How does a small protein hold on to a surface where greasy side chains lie among charged and polar ones? Covering leucine and valine is generally favorable, but the neighboring amides and charges give up water when they are buried and need partners in return. This is the problem posed by a largely helical site on the putative pre-16S rRNA nuclease from the Terrabacteria group, approached here with a 63-residue minibinder.

Target sequence: MRHLGVDVGDKRIGVALSDPMGMVATPLEVYNCVGAKKDVQYIAALANKHEVSKVIVGLPKNMNGTEGERAKLCREFADKLARRTKAEIIMHDERLTTVGAENVLISADVSRKKRKKVIDKLAAQLILQNYLDFKNR

Starting binder: HWSERQKRIFYAFAAGYEEAFREEVEDDEEKIKKFREFAEEMFGKEVTANEFHNEFIKFLAEN

Co-folded model of the target and the binder:
């Protein structure tokens, strides 16, 4: 059973795909956003094309556990996505994936700006892998 | 002491990072060699996926 990992950003959506046994995540692509409806349709089409059973959507909570505007947007994306695919939509708390994220972001800021597609794709892989590791305990 | 299954998962996960890095550095084999050394260090430390990612971001900034 393949699973899709999705990192929803303002301008780009990172996408990762699991192996058929749901054990390891690998990068699939980075999609450039063009409008909410078309963006959702595209991700739904990927989920359907690869016949995934689950779509794991990153949920960027604040460090204190509250949900800000970005988390709200991610939930809205997931809700719209759920209406266009049979796959189960799972929100995954991104705090579980980014220990020390503030320090890492500061030191890599210039690199991230120059390499956005690579970093976005890797973020989706990481989100999906964290879900797989938790599920396969 | 990772099982054979855990070793295979680690290297498959790391291969995604190698492919992305190879594309970024346009197949610079000296930089790819440095990535492989980085990956072997992470394997030896038995890092989690999160730890691997955080260390890779530092590696990427330096290379």
């Amino acid at each position: 059973m393949r699973h899709l990992g999705v990192d929803v950003g303002d301008k780009r959506i990172g996408v990762a795909l699991s192996d058929p046994m749901g054990m390891v995540a690998t990068p699939l692509e980075v999609y450039n956003c063009v409008g909410a409806k078309k963006d959702v349709q595209y991700i739904a089409a990927l989920a359907n094309k690869h016949e995934v059973s689950k779509v794991i959507v990153g949920l960027p909570k604040n460090m204190n556990g509250t949900e800000g505007e970005r988390a709200k947007l991610c939930r809205e994306f997931a809700d719209k996505l759920a209406r266009r695919t049979k796959a189960e939509i799972i929100m995954h708390d991104e705090r579980l994936t980014t220990v020390g994220a503030e320090n890492v972001l500061i030191s890599a800021d210039v690199s991230r700006k120059k390499r956005k597609k690579v970093i976005d794709k890797l973020a989706a892989q990481l989100i999906l892998q964290n879900y797989l590791d938790f599920k396969n305990r | 002491h990772w099982s054979e299954r855990q070793k295979r998962i680690f290297y498959a996960f790391a291969a995604g990072y190698e492919e992305a890095f190879r594309e970024e550095v346009e197949d610079d084999e000296e930089k790819i060699k440095k990535f492989r050394e980085f990956a072997e260090e992470m394997f030896g430390k038995e890092v989690t996926a999160n730890e691997f990612h955080n260390e890779f971001i530092k590696f990427l900034a330096e290379n």

The binder meets the target with its first and third helices, and each variant is made from the best design so far. All structures and changes in binding come from a computer model judging predicted interfaces, and none is measured.

## Variant 1: Ala20Phe/Phe56His/Leu60Lys

Q: Binder Ala20 and Phe56 rest on target Leu122, and binder Leu60 on target Arg115 and Ile119. What does Ala20Phe/Phe56His/Leu60Lys do?

A: The modelled interface deteriorates sharply, leaving no reliable binding pose. Crowding at position 20, lost hydrophobic surface at 56 and a positive charge beside target Arg115 are all plausible causes, but they cannot be separated.

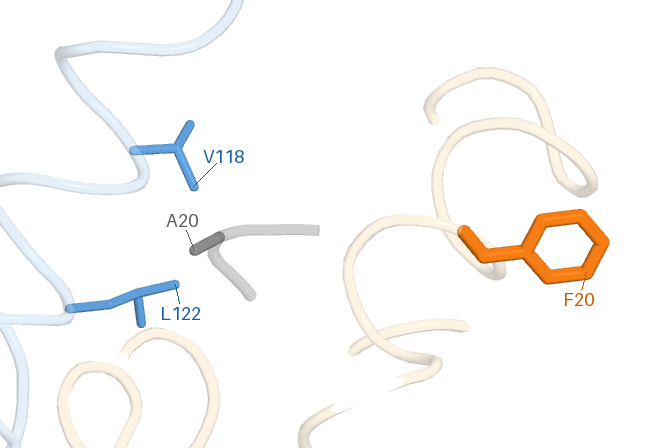
Ala20Phe overlaid on the earlier pose, with the old side chain gray, the new one orange and target Val118 and Leu122 blue. In every panel, a dashed line is a polar contact in that particular model; the discussion ignores those that don't recur across predictions.

## Variant 2: Tyr17Phe

Q: Tyr17, in the binder's first helix, lies against target Leu122 and Gln125. What happens when Tyr17Phe removes its hydroxyl?

A: The predicted effect is negative, and the binder's placement becomes uncertain. Since the ring remains, the hydroxyl appears useful, perhaps because it suits the polar surroundings of target Gln125, although no hydrogen bond is identified.

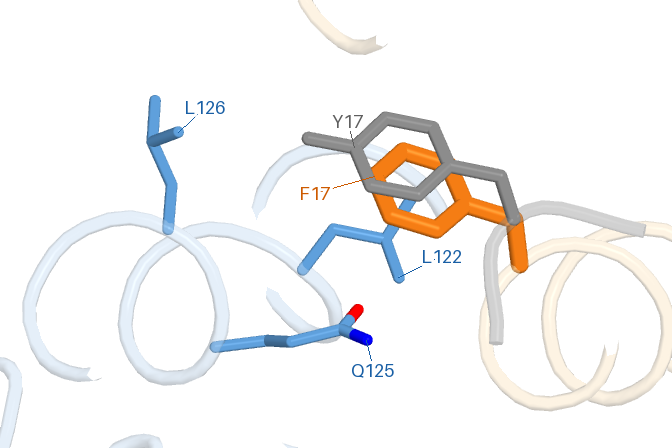
Tyr17Phe beside target Leu122, Gln125 and Leu126.

## Variant 3: Phe13Leu

Q: One turn away, binder Phe13 contacts target Gln125 and Gln129, with a backbone hydrogen bond to the former. How does Phe13Leu fare?

A: It comes out behind in the prediction, without a dependable pose. Leucine keeps the backbone and the hydrophobic character, so the broad, flat ring is probably what suits these glutamines.

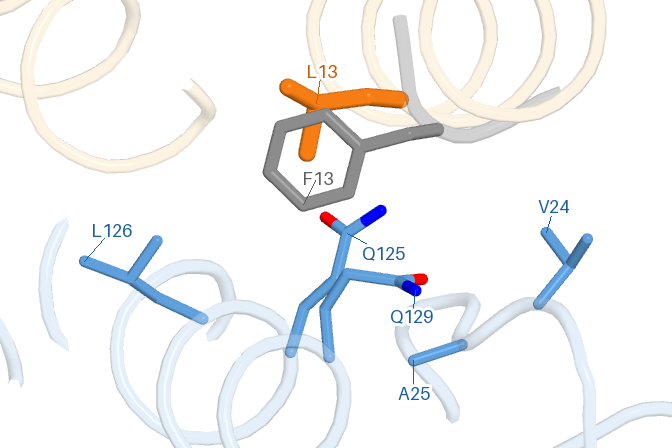
Phe13Leu among target Val24, Gln125, Leu126 and Gln129.

## Variant 4: Ala12Leu/Ala49Arg/Phe56Tyr

Q: Binder Ala12, Ala49 and Phe56 touch target Val24, Gln129 and Leu122, respectively. What follows when Ala12Leu/Ala49Arg/Phe56Tyr enlarges all three?

A: The combination is predicted to be very damaging, and no convincing complex emerges. The added bulk may hold the helices away from the target, though no single mutation can be blamed.

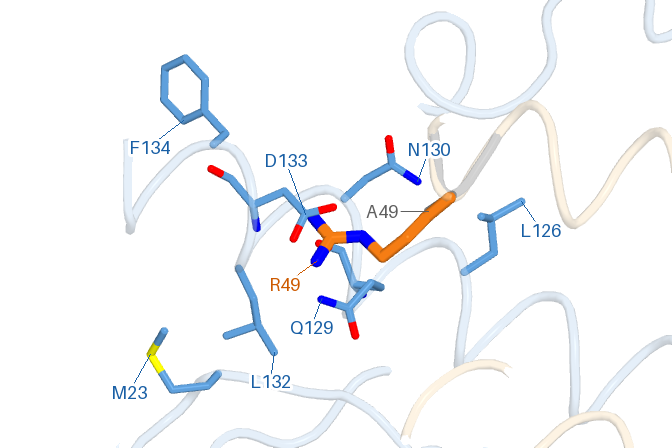
Ala49Arg overlaid on the earlier pose, near target Leu126, Gln129, Asn130 and Asp133.

## Variant 5: Gly16Arg

Q: Gly16, in the binder's first helix, only grazes target Pro27, Leu122 and Gln125. What comes of adding a long side chain with Gly16Arg?

A: The modelled interface deteriorates, and the pose is no longer trustworthy. Glycine may mark a place where the helix passes too close to the target to accommodate arginine.

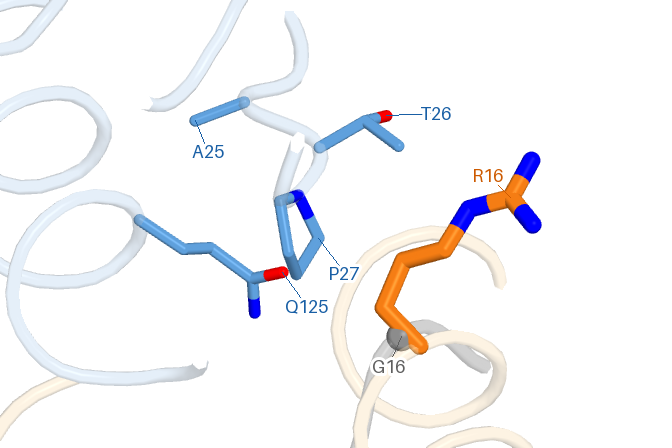
Gly16Arg with target Ala25, Thr26, Pro27 and Gln125.

## Variant 6: Glu23Asp/Ala49Arg/Asn50Arg

Q: Binder Glu23 brushes target Lys121, and binder Ala49 meets target Gln129. Binder Asn50 touches target Thr97 and hydrogen-bonds to the target's Asn130 and Leu96 backbone. What does Glu23Asp/Ala49Arg/Asn50Arg bring?

A: The predicted effect is strongly negative, with no reliable pose. Two adjacent arginines could crowd the third helix's contact face and disrupt those hydrogen bonds, but each mutation's share is unknown.

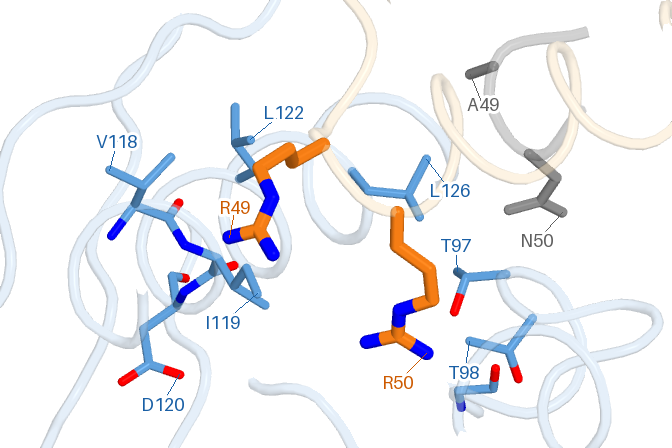
Ala49Arg and Asn50Arg overlaid on the earlier pose, with target residues including Glu94, Thr97, Thr98 and Leu126.

## Variant 7: Ala12Gly

Q: Binder Ala12 sits against Val24 in a target loop. What happens when Ala12Gly takes away its methyl group?

A: This variant comes out ahead in the prediction and becomes the best design so far. Gly12 makes only faint contact with target Val24 and Thr26, which does not itself explain the gain. Possibly the helix settles more comfortably against the loop.

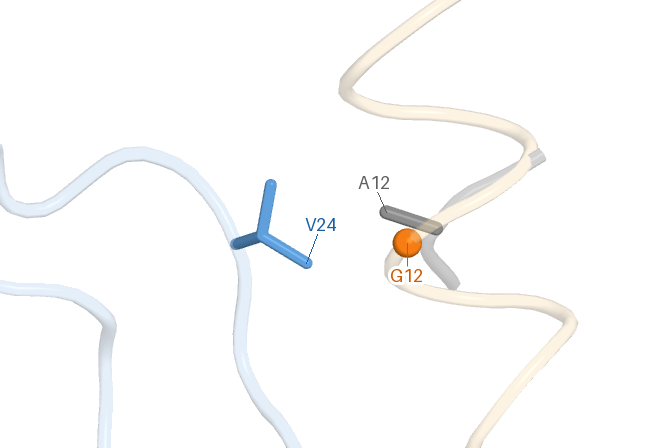
Ala12Gly next to target Val24.

## Variant 8: Tyr17Arg

Q: Binder Tyr17 still covers target Leu122 and Gln125. How does Tyr17Arg, exchanging the ring for a flexible, charged chain, compare?

A: It falls far behind in the prediction, and the binder cannot be placed with confidence. Together with Tyr17Phe, this suggests that the position uses both the ring and the hydroxyl of tyrosine.

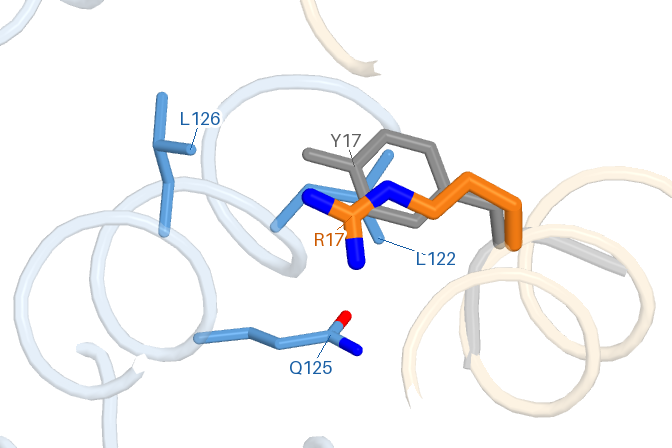
Tyr17Arg overlaid on the earlier pose, by target Leu122, Gln125 and Leu126.

## Variant 9: Ile9Ser

Q: Ile9, in the binder's first helix, leans on target Met23 and Val24. What is the effect of Ile9Ser?

A: The mutation is predicted to be damaging. Serine scarcely reaches either loop residue, so it probably gives up hydrophobic contact while being too short to find another partner.

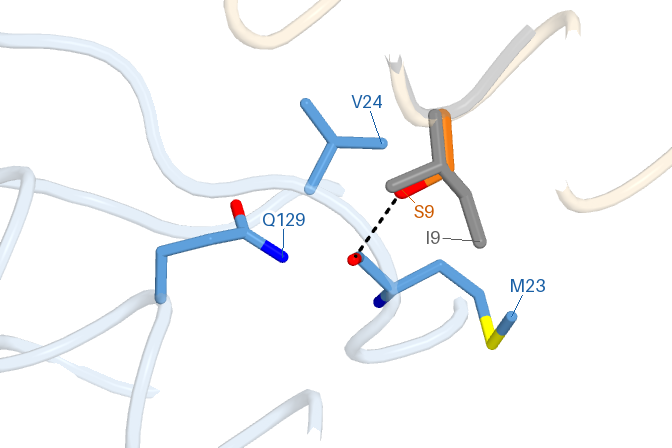
Ile9Ser facing target Met23, Val24 and Gln129.

## Variant 10: His53Gly

Q: His53, in the binder's third helix, rests on target Leu126. What happens when His53Gly removes the side chain?

A: The modelled interface deteriorates severely, and no dependable pose remains. Losing the ring likely uncovers the leucine, and glycine's flexibility may also loosen the helix.

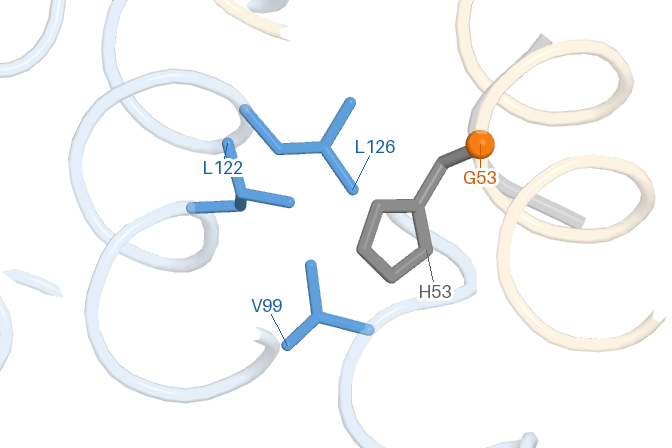
His53Gly overlaid on the earlier pose, with target Val99, Leu122 and Leu126.

## Variant 11: Ile57Leu

Q: Binder Ile57 contacts target Val104 and Ile119. Does moving its branch point with Ile57Leu matter?

A: The mutation is predicted to be tolerated, with essentially no change, and is not carried forward. Leucine reaches the same residues, suggesting that this patch accepts either aliphatic shape.

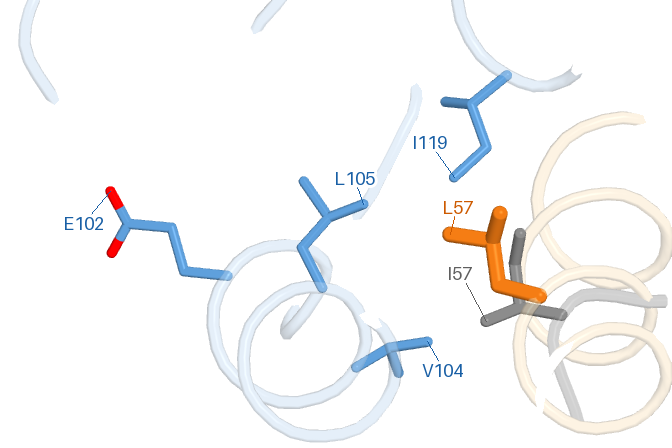
Ile57Leu near target Glu102, Val104, Leu105 and Ile119.

## Variant 12: Phe56Val

Q: Binder Phe56 now spans target Val118 and Leu122. How does the smaller hydrophobic side chain of Phe56Val perform?

A: The predicted effect is negative. Valine loses target Val118 and only skims Leu122, so hydrophobic character without sufficient reach seems inadequate here.

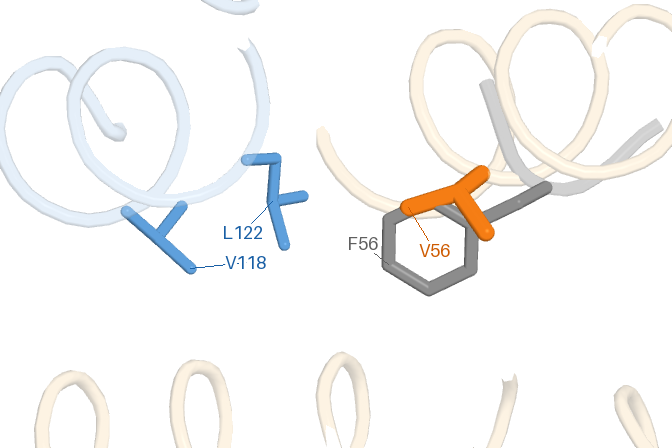
Phe56Val opposite target Val118 and Leu122.

## Variant 13: Leu60Ser

Q: Near the end of the third helix, binder Leu60 lies against target Arg115 and Val118. What does Leu60Ser do?

A: It is predicted to be highly damaging. Serine keeps just a glancing contact with target Arg115, while binder Ile57 picks up target Val110. That addition apparently cannot replace leucine's nonpolar cover.

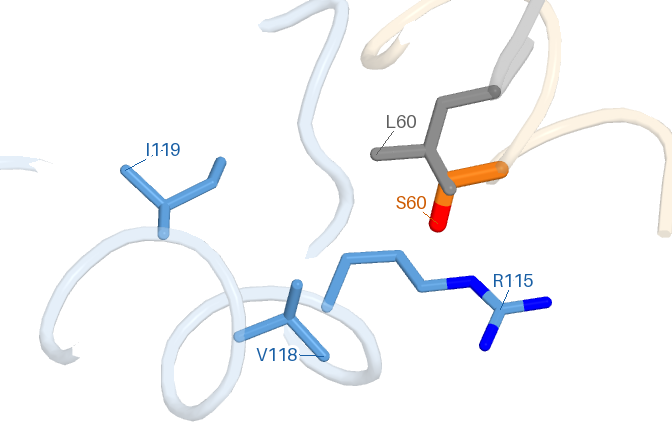
Leu60Ser with target Arg115, Val118 and Ile119.

## Variant 14: Ile9Arg

Q: Binder Ile9 touches target Met23 and Val24. What happens when Ile9Arg puts a long, charged side chain there?

A: The modelled interface improves, and Arg9 joins Gly12 in the best design so far. Arginine gives up target Met23, keeps Val24 and forms a salt bridge with Asp133. Unlike serine, it seems long enough to supply both nonpolar contact and a partner for the acid.

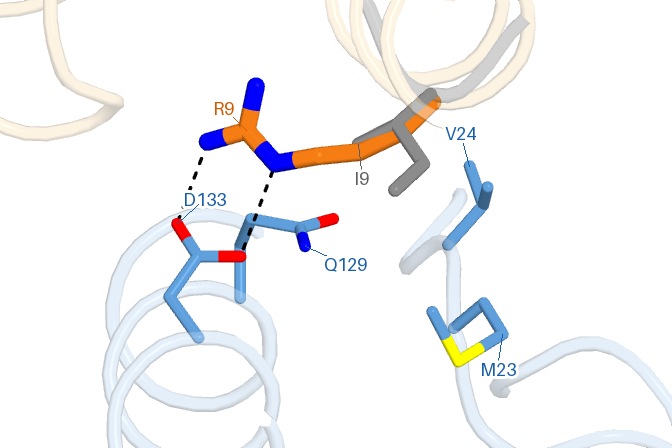
Ile9Arg among target Met23, Val24, Gln129 and Asp133.

## Variant 15: His1Gln/Glu26Arg/Ala61Gly

Q: Binder His1 and Glu26 lie in loops and Ala61 in the third helix, none in lasting contact with the target. What comes of His1Gln/Glu26Arg/Ala61Gly?

A: The predicted effect is positive, and all three mutations are carried forward. The new residues make no persistent contacts either, so direct interactions leave the gain unexplained. Overall charge or conformation may contribute, but no one mutation can be credited.

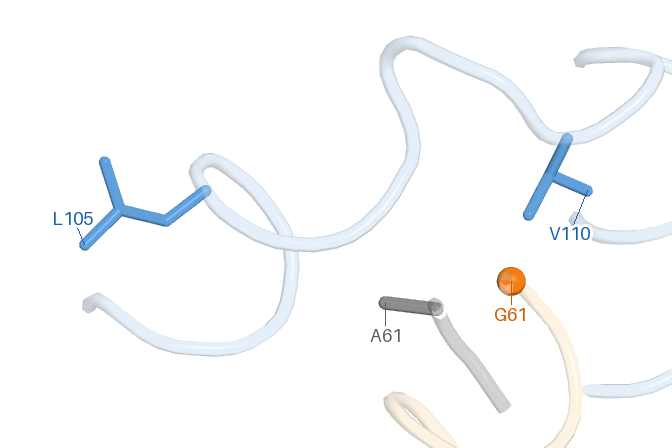
Ala61Gly with target Leu105 and Val110.

## Variant 16: Ala49Ser

Q: Binder Ala49 sits against target Gln129. What follows when Ala49Ser adds a hydroxyl?

A: The variant comes out far behind in the prediction. Serine only brushes target Leu126, Gln129 and Asp133. Elsewhere, binder Phe56 and Leu60 lose target Val118, binder His53 gains target Leu122, and binder Glu24 gains contact and a salt bridge with target Arg115. A hydroxyl poorly accommodated in a tight spot may be shifting the whole binder.

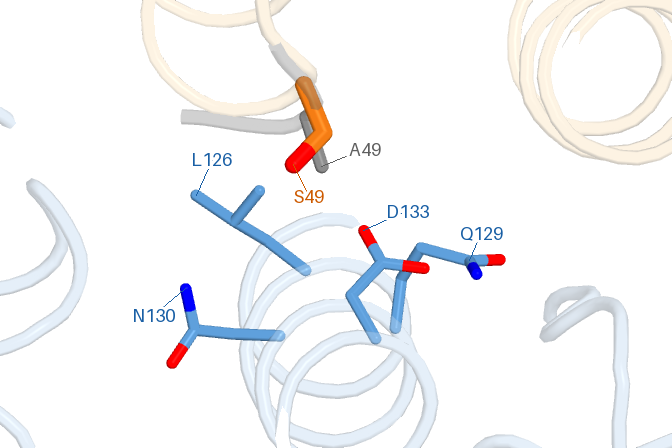
Ala49Ser beside target Leu126, Gln129, Asn130 and Asp133.

## Variant 17: Arg8Ile

Q: Arg8, in the binder's first helix, has only marginal contact with target Val24. Does making it hydrophobic with Arg8Ile change anything?

A: The predicted effect is about neutral, so Arg8 stays. Isoleucine's contact with the valine is just as faint, which suggests a position on the fringe of the interface.

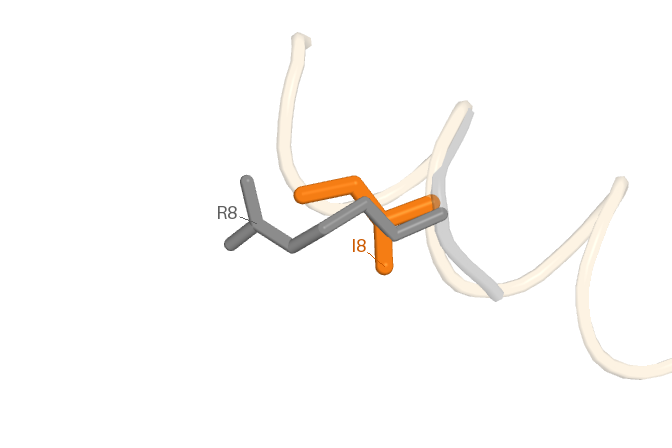
Arg8Ile, with no target residue near enough to be drawn.

## Variant 18: Ala20Val/Glu24Asp/Ala49Leu

Q: Binder Ala20 meets target Leu122, binder Glu24 lies along target Lys114 and Val118, and binder Ala49 touches target Gln129. How does Ala20Val/Glu24Asp/Ala49Leu fare?

A: The modelled interface deteriorates greatly, with no credible pose. Overfilling the alanine positions would fit the earlier variants, but the shorter acid could also contribute.

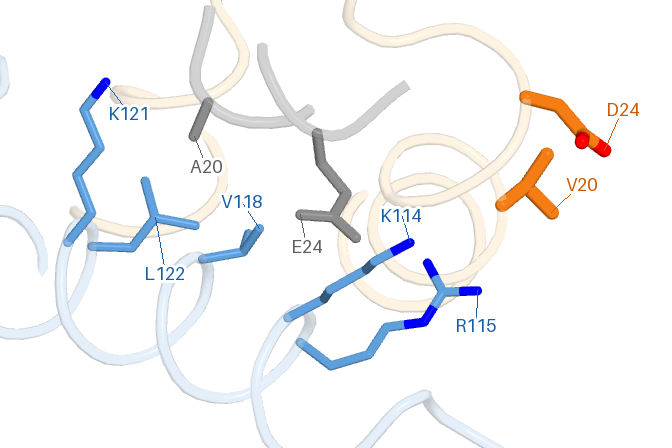
Glu24Asp and Ala20Val overlaid on the earlier pose, with target Lys114, Arg115, Val118, Lys121 and Leu122.

## Variant 19: Arg9Ile

Q: Binder Arg9 contacts target Val24 and pairs with Asp133. What happens when Arg9Ile restores the original residue?

A: The predicted effect is strongly negative, and Arg9 is retained. Isoleucine again touches target Met23 and Val24, while target Arg115 gains contact with binder Glu24 and a backbone hydrogen bond with binder Asn63. These apparently fail to compensate for the lost salt bridge.

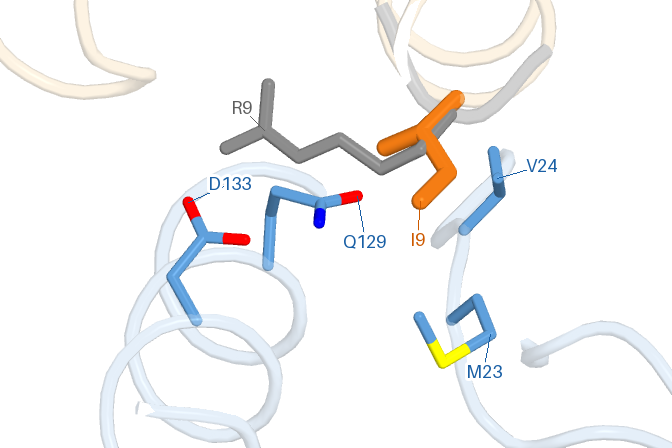
Arg9Ile near target Met23, Val24, Gln129 and Asp133.

## What this target wants

The best design overall is variant 15, carrying His1Gln/Ile9Arg/Ala12Gly/Glu26Arg/Ala61Gly. It comes out far ahead of the start in the prediction, with a confidently modelled interface.

Final binder: QWSERQKRRFYGFAAGYEEAFREEVRDDEEKIKKFREFAEEMFGKEVTANEFHNEFIKFLGEN

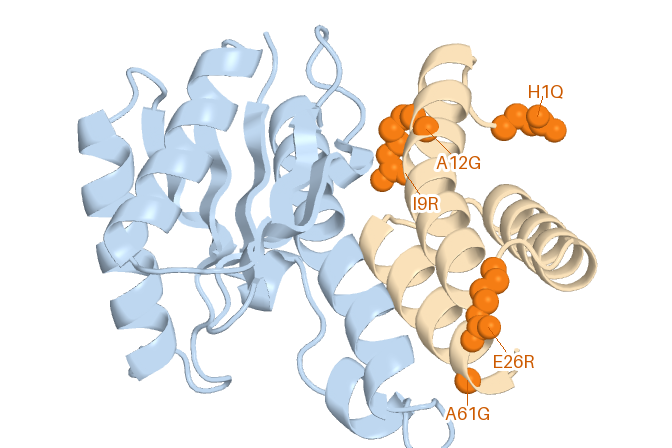
The final complex, with the target pale blue, the binder pale orange and side chains that differ from the start as orange spheres.

On the binder's first helix, the predictions favor Phe13 and Tyr17 over the target stretch from Leu122 to Gln129, and Arg9 reaching past target Val24 to Asp133. Glycine is preferred to alanine at position 12 and to arginine at 16. Binder Glu23 also forms a salt bridge with target Lys121 in the final model, though no variant isolates its value.

On the third helix, they favor substantial side chains over the target's hydrophobic residues: His53 on target Leu126, Phe56 on target Val118 and Leu122, and Leu60 on target Val118 and neighboring Arg115. Position 57 accepts isoleucine or leucine. Alanine is favored at 49, where even serine is predicted to be very damaging. The case for keeping binder Ala20 small, and Asn50 hydrogen-bonded to target Asn130, rests only on combined mutations.

The predictions argue against shrinking the large contact residues, replacing Tyr17 with phenylalanine or arginine, and adding bulk where the helices approach closely. They favor a binder that keeps the hydrophobic center covered and places charge where it can reach an opposite charge on the target.